The target is a bacterial GAF domain-containing protein, and the sequence used here may be just one domain of it. The site lies near its N-terminus, where an opening loop leads into a helical surface bearing both nonpolar and polar side chains.

Target sequence: MSAPIHRLSVDELVPMVRSVLQTETDMIANMANIAALLFETLPQINWAGFYLWKEADRQLVLGPFQGRLACTRIPLGRGVCGTVAQNRETLVVPDVHAFPGHIACDAASESEIVLPVVARGALVGVLDIDSPVKDRFSDADRTRLKEVVSLLVATLEG

Starting binder, a 70-residue minibinder: DEVFELLEKVYVKYMGTPPGREDLRQAAREAKKALGLKNDEEVKELAKDPVFQRFFVVFARGFARRRRRR

In silico complex, binder last:
Amino acid sequence: MSAPIHRLSVDELVPMVRSVLQTETDMIANMANIAALLFETLPQINWAGFYLWKEADRQLVLGPFQGRLACTRIPLGRGVCGTVAQNRETLVVPDVHAFPGHIACDAASESEIVLPVVARGALVGVLDIDSPVKDRFSDADRTRLKEVVSLLVATLEG
Amino acid sequence: DEVFELLEKVYVKYMGTPPGREDLRQAAREAKKALGLKNDEEVKELAKDPVFQRFFVVFARGFARRRRRR
């Protein structure tokens, strides 16, 4: 038996991220805490984390995350994450099975949102969130997640 | 002060030792401001939430670390 575990709404996500990031400058530490906050506050998700851009390899490599075992490398232009890395535009995918070239790292995932992380004009990586429910990510979710990424980017540009 | 004692218990639960009292008091004020909490009842309810508990402990430690560098 447990008390309600998620009393905080998604409305508190941005203030919490801002607070945690104000006292830490290390990118990996901040990405790890962001992934944890996302995983603990967003209902109905099964994965939240970052892929890091490796220029020498021209691919994304798994960074800090919460969830089940994931693909470790994603080529530029492949899957939702690779497409976002290439185009540097947020993608909201209501049904991953309808996305051409989807890379199914976790069979439980049904929808996905991926946001680019760009600092000083250079790709740093992507923020990737999966849900086992189709059409999980609303316009409000997208707006809040863009703010989360903006807070992270501010720590990289400062 | 019932809220202060509650937040101290939360901190001790995770850290094993009490925080500096001034650090805890200031961290409580800043967390309430950041989250827009207006009254003690909202704080008491959030203090039961494990997500808030972990957030508060991380914030309080970071805040204390920042103060020591001044």

Every structure and binding change here is a computer's prediction rather than an experimental observation. Each design mutates the parent, meaning the best binder so far.

## Design 1: Glu45Ile

Problem: Is predicted binding worse or better with Glu45Ile, in the binder's third helix?

Solution: Better. The starting binder cannot be placed reliably on the target, whereas this one settles with Ile45 against the target's His6. A nonpolar side chain probably covers the histidine ring more comfortably than a charged one, which prefers water. This becomes the parent.

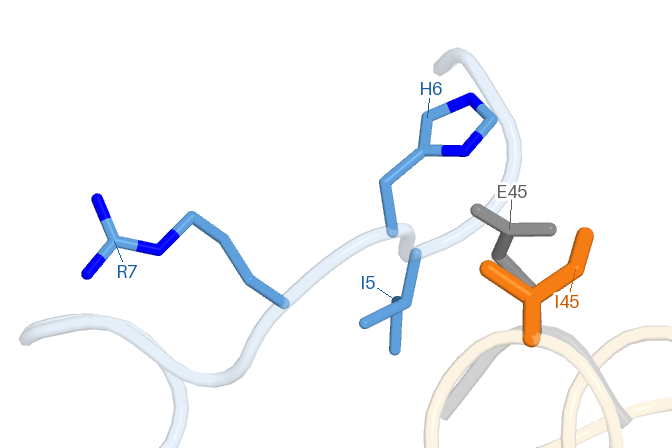
Glu45Ile near the target's Ile5, His6 and Arg7, with the old side chain gray, the new one orange and target residues blue. Throughout, dashed lines are the polar contacts of just the one model drawn; some don't hold up in repeat predictions, and the text doesn't count them.

## Design 2: Leu35Arg

Problem: Judge Leu35Arg, in the second helix: does predicted binding drop?

Solution: Yes, steeply. Leu35 rests on the target's Leu8 and Glu12, and with arginine no dependable binding mode remains. Pairing with Glu12 might look attractive, but the nonpolar contact with Leu8 seems to matter more. Leu35 stays.

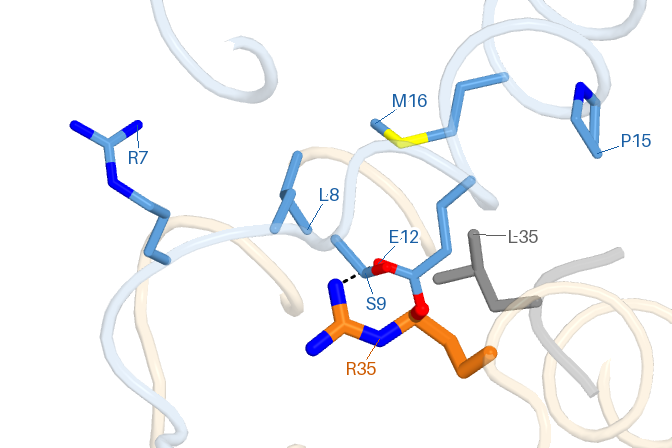
Leu35Arg among the target's Leu8, Glu12, Pro15 and Met16.

## Design 3: Val51Leu

Problem: What's the predicted verdict on Val51Leu, in the fourth helix?

Solution: Favorable: stronger binding. Valine touches the target's Leu8 and Met16; leucine keeps both and reaches Glu40. The longer side chain likely fills this space better, even though the binder's Leu37 leaves the target's Ile5. Leu51 is carried forward.

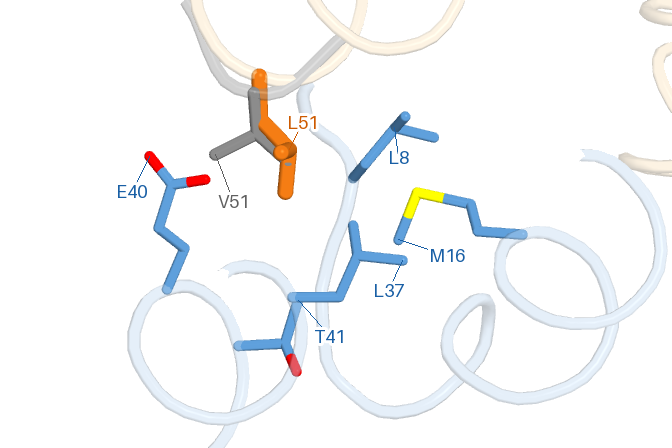
Val51Leu with the target's Leu8, Met16 and Glu40.

## Design 4: Leu51Val and Gly62Gln

Problem: Is modelled binding worse or better with Leu51Val and Gly62Gln together, both in the fourth helix?

Solution: Much worse. In the parent, Leu51 meets the target's Leu8, Met16 and Glu40, and Gly62 grazes Thr23. The variant has no reliable placement. Design 1 does bind in the model with Val51 and differs from this one only at position 62, which implicates glutamine, perhaps through crowding. Neither mutation is kept.

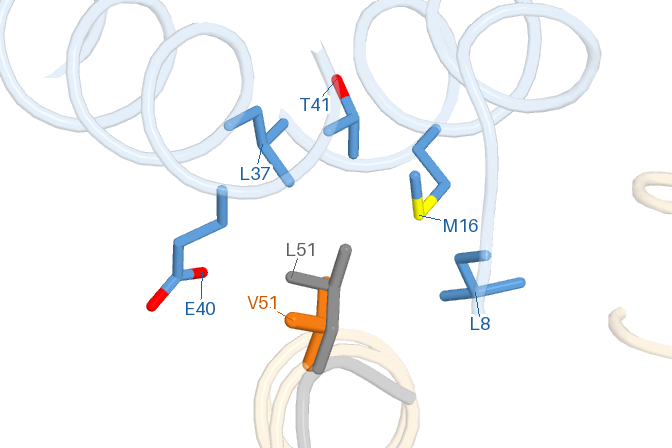
Leu51Val with the target's Leu8, Met16, Leu37 and Glu40.

## Design 5: Leu51Arg

Problem: Judge the Leu51Arg variant: does computed binding drop?

Solution: Yes, sharply. Leucine's contacts with the target's Leu8, Met16 and Glu40 give way to an uncertain arrangement. Arginine could in principle pair with Glu40, but burying a charge beside leucine and methionine probably costs too much. The parent stands.

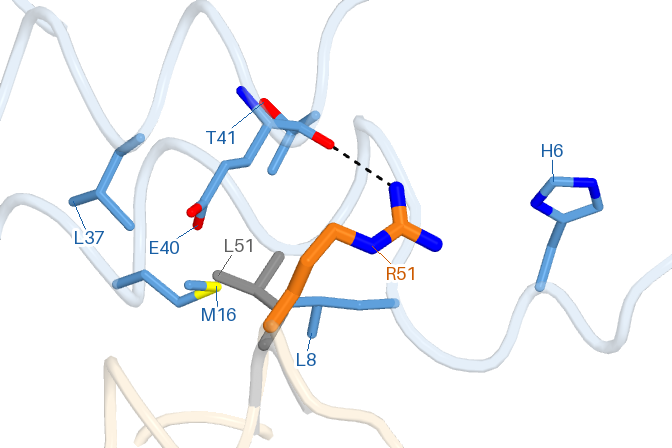
Leu51Arg near the target's Leu8, Met16 and Glu40.

## Design 6: Phe59Leu

Problem: What's the predicted verdict on Phe59Leu, in the fourth helix?

Solution: Very favorable: much stronger binding. Phenylalanine lies on the target's Ser19 and Gln22, while leucine touches only Ser19. The binder's Glu30 now sits against Ser19 and hydrogen-bonds to it and to Gln22, although the binder's Glu42 loses a hydrogen bond to the target's Ile5 backbone. Removing the bulky ring may let the helices seat better. This is the new parent.

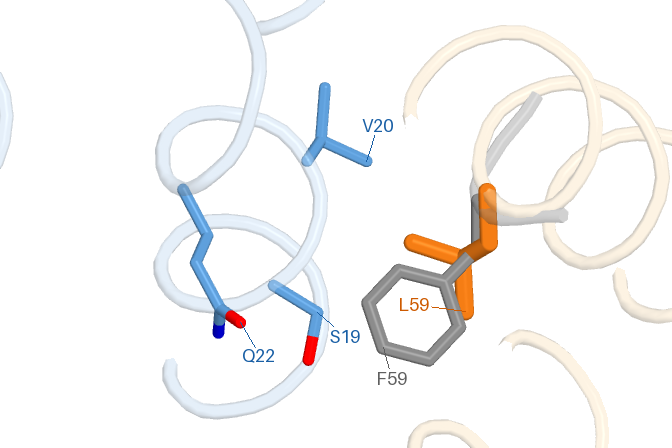
Phe59Leu beside the target's Ser19, Val20 and Gln22.

## Design 7: Gly62Lys

Problem: Is predicted binding worse or better with Gly62Lys?

Solution: Far worse. Glycine only brushes the target's Thr23, whereas lysine presses on it and hydrogen-bonds to the Ser19 backbone. But the binder's Phe63 leaves Thr23, and its Glu30 loses both the packing on Ser19 and the bond to Gln22. As with glutamine, a long side chain here seems to obstruct its neighbors. Gly62 stays.

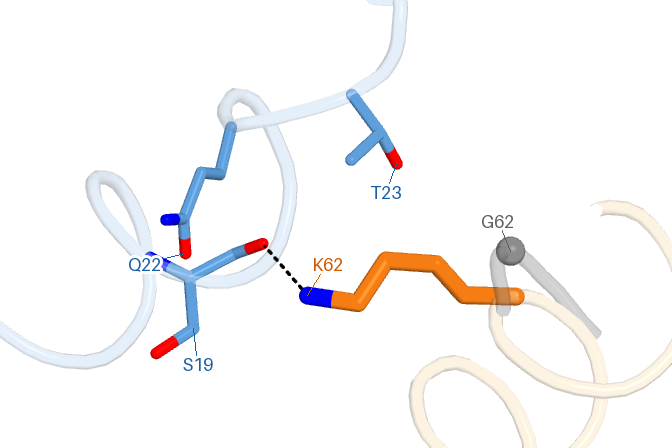
Gly62Lys with the target's Ser19, Gln22 and Thr23.

## Design 8: Leu51Asn

Problem: Judge Leu51Asn: does modelled binding drop?

Solution: Yes, by a wide margin. Asparagine loses the target's Met16 and only skims Leu8 and Glu40. The binder's Ile45 comes off His6, and its Leu46 off Ile5 and Leu8, despite new contacts along the target's helix at Met16, Val20 and Gln22. Asparagine is close to leucine in size, so its polarity is the likely trouble. Leu51 remains.

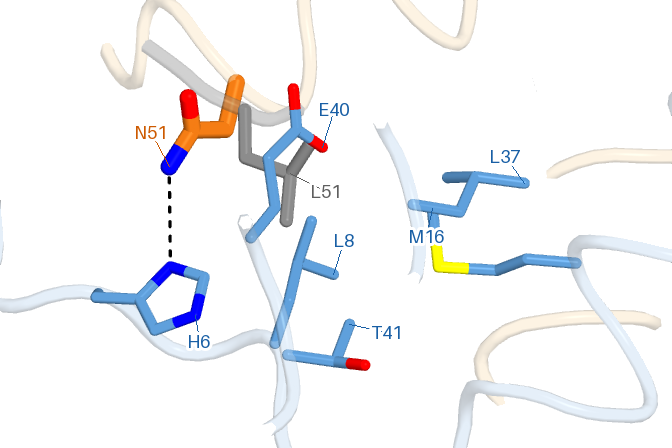
Leu51Asn among the target's Leu8, Met16 and Glu40.

## Design 9: Leu35Lys

Problem: What's the computed verdict on Leu35Lys?

Solution: Unfavorable: much weaker binding. Leucine's hold on the target's Leu8 and Glu12 is gone, and the model cannot place the binder with confidence. Lysine echoes arginine, suggesting that this position needs nonpolar packing more than a charge to match Glu12. The parent is kept.

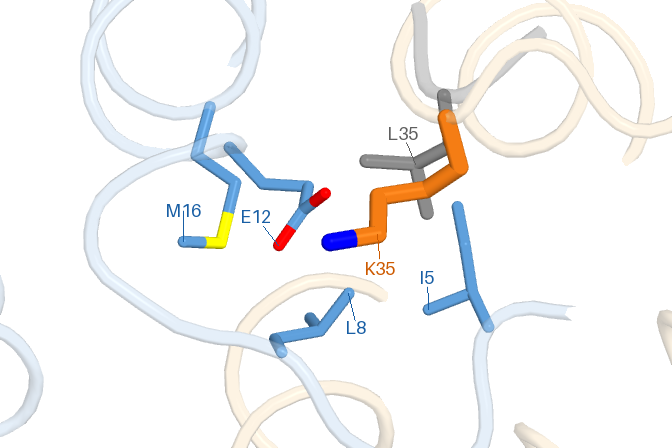
Leu35Lys, laid onto the parent's pose, near the target's Leu8, Glu12 and Met16.

## Design 10: Glu30Leu

Problem: Is predicted binding worse or better with Glu30Leu, in the second helix?

Solution: Neither; about unchanged. Glutamate hydrogen-bonds to the target's Ser19 and Gln22, while leucine simply lies against them, and the binder's Leu59 gains the target's Val20. Packing apparently compensates for the lost bonds, so those bonds alone may not explain the gain in Design 6. Glu30 stays.

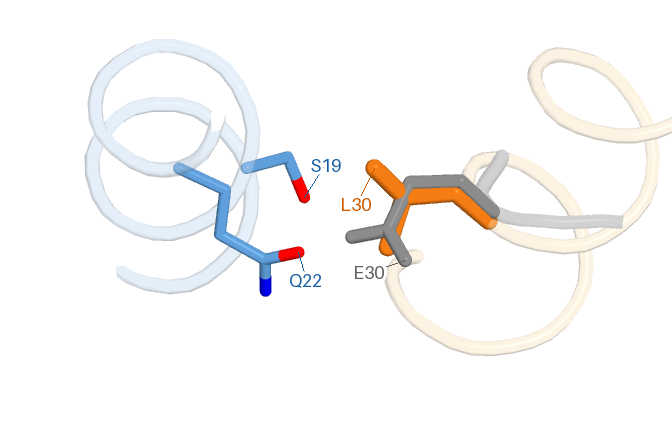
Glu30Leu beside the target's Ser19 and Gln22.

## Design 11: Asp49Arg

Problem: Judge Asp49Arg, in the loop before the fourth helix: does predicted binding drop?

Solution: No, it holds roughly steady. Aspartate touches the target's Arg7 and hydrogen-bonds to the Leu8 backbone; arginine instead leans on Leu8. The binder's Phe52 loses Leu8, while its Leu35 gains Met16 and its Phe63 gains Gln22. These exchanges seem to balance, even with the charge reversed. Asp49 is retained.

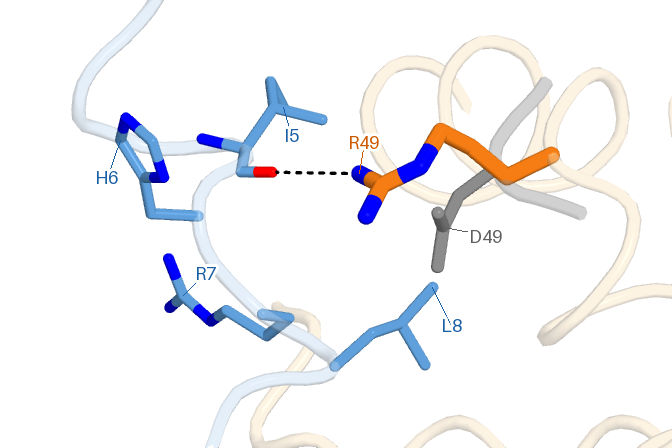
Asp49Arg near the target's Arg7 and Leu8.

## Design 12: Ile45Met

Problem: What's the modelled verdict on Ile45Met?

Solution: Indifferent: no real change. Methionine keeps isoleucine's contact with the target's His6 and extends to Pro4, without a clear benefit. Either nonpolar side chain appears to suit this spot, and the parent keeps Ile45.

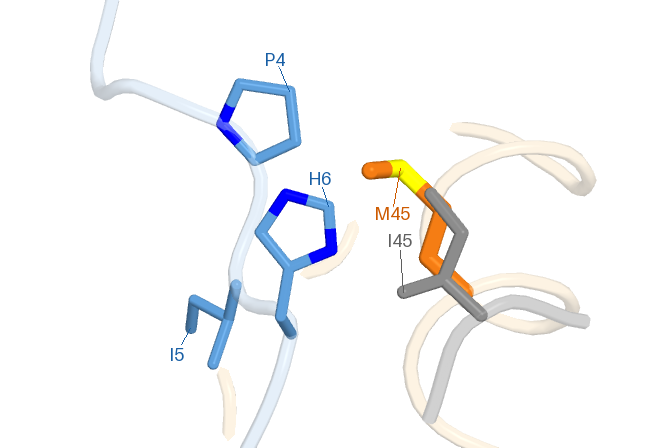
Ile45Met with the target's Pro4, Ile5 and His6.

## Design 13: Phe55Met and Phe63Gly

Problem: Is computed binding worse or better with Phe55Met and Phe63Gly, both in the fourth helix?

Solution: Much worse. Phe55 spans the target's Met16, Ser19 and Val20, but methionine reaches only Met16. Phe63 covers Thr23, which glycine scarcely meets. The binder's Glu30 also loses Ser19 and Gln22. Removing both rings probably leaves the target's helix poorly covered, though we cannot divide the blame. Both mutations are discarded.

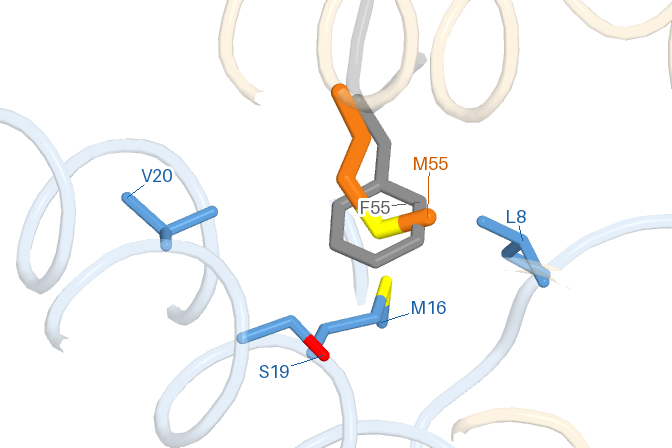
Phe55Met near the target's Met16, Ser19 and Val20.

## Design 14: Leu46Val and Phe55Tyr

Problem: Judge Leu46Val, in the third helix, together with Phe55Tyr: does predicted binding drop?

Solution: No, it climbs. Val46 keeps the target's Ile5 and Leu8 but gives up Arg7. Tyr55 preserves the ring's contacts with Met16, Ser19 and Val20 and adds a hydrogen bond to Ser19, as the binder's Glu30 loses its own. The binder's Leu59 gains Val20 and its Phe63 gains Gln22, while its Leu51 leaves Met16. Tyrosine plausibly suits this partly polar surface, but neither mutation is tested alone. Both enter the parent.

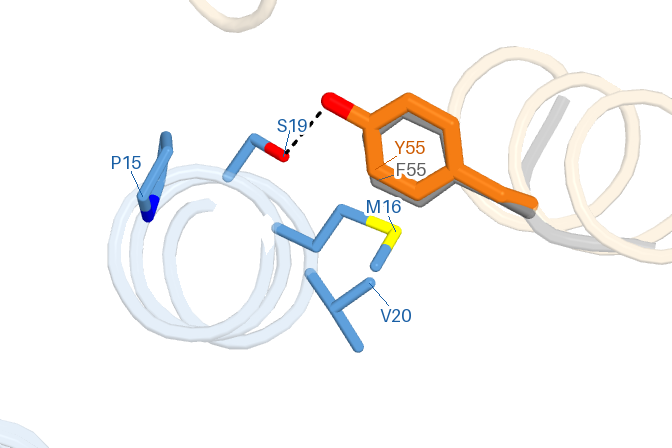
Phe55Tyr with the target's Met16, Ser19 and Val20.

## Design 15: Glu42Phe

Problem: What's the predicted verdict on Glu42Phe, in the third helix?

Solution: Unfavorable: far weaker binding. Glutamate just grazes the target's Pro4, and phenylalanine finds no lasting partner. The binder's Ile45 loses Pro4, its Ala34 loses Pro15, and its Leu35 shifts from Leu8 to Pro15. The contacts do not reveal why so peripheral a change disturbs so much. Glu42 stays.

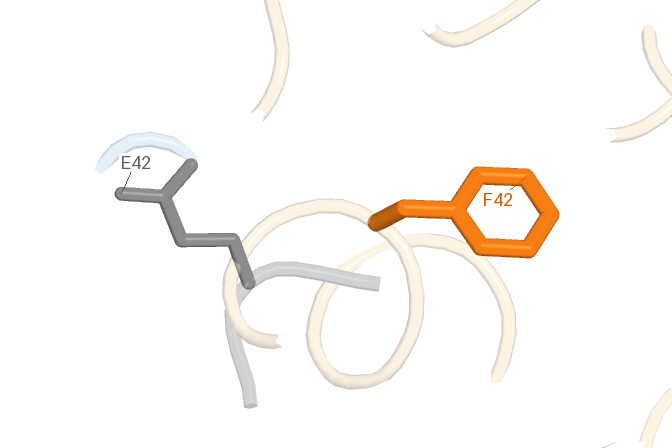
Glu42Phe, with the parent laid onto the new pose and no target residue near enough to draw.

## Design 16: Arg54Lys

Problem: Is modelled binding worse or better with Arg54Lys, in the fourth helix?

Solution: Neither; essentially unchanged. Arginine forms a salt bridge with the target's Glu40, which lysine hardly reaches. The bridge seems to add little, perhaps because water competes for both charges. The parent keeps Arg54.

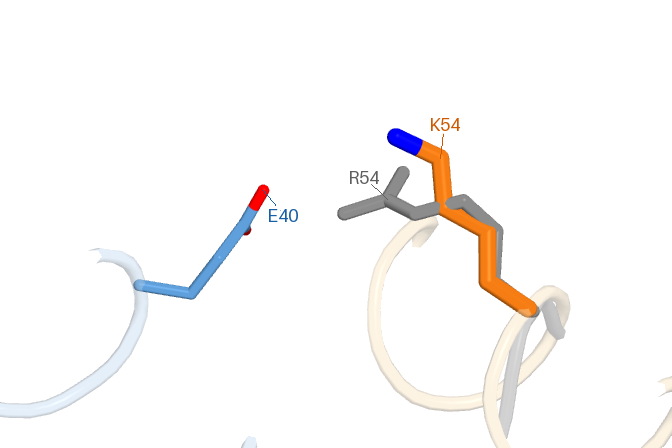
Arg54Lys and the target's Glu40.

## What the target wants

The best overall is Design 14, carrying Glu45Ile, Leu46Val, Val51Leu, Phe55Tyr and Phe59Leu. Its interface is modelled with confidence, and its predicted binding is far better than that of the starting binder.

Final binder: DEVFELLEKVYVKYMGTPPGREDLRQAAREAKKALGLKNDEEVKIVAKDPLFQRYFVVLARGFARRRRRR

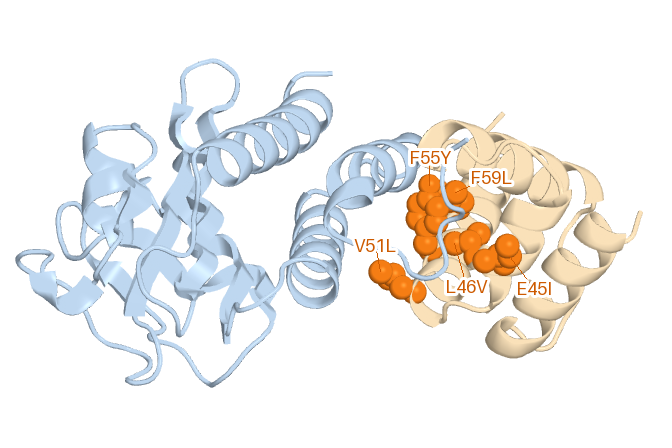
The final complex, with the target pale blue, the binder pale orange and side chains that differ from the start as orange spheres.

The predictions favor a nonpolar cluster around the target's Leu8, formed by the binder's Leu35, Val46, Leu51 and Phe52. Leucine is the best residue tried at 51, and either isoleucine or methionine at 45 serves against the target's Pro4 and His6.

Along the target's helix from Met16 to Thr23, they favor leucine over phenylalanine at binder position 59 and glycine at 62. Aromatic rings at 55 and 63 look worth keeping, with tyrosine at 55 supported only in combination with Val46. The binder's polar contacts at 30, 49 and 54 each tolerate the substitution tried, while those of its Arg65 with the target's Thr23 and Glu24 are untested.

The predictions argue against positive charge at binder position 35, charged or polar residues at 51, long side chains at 62, phenylalanine at 42, and removing the rings at 55 and 63 together. A nearby acidic residue on the target is not enough reason to give up nonpolar packing.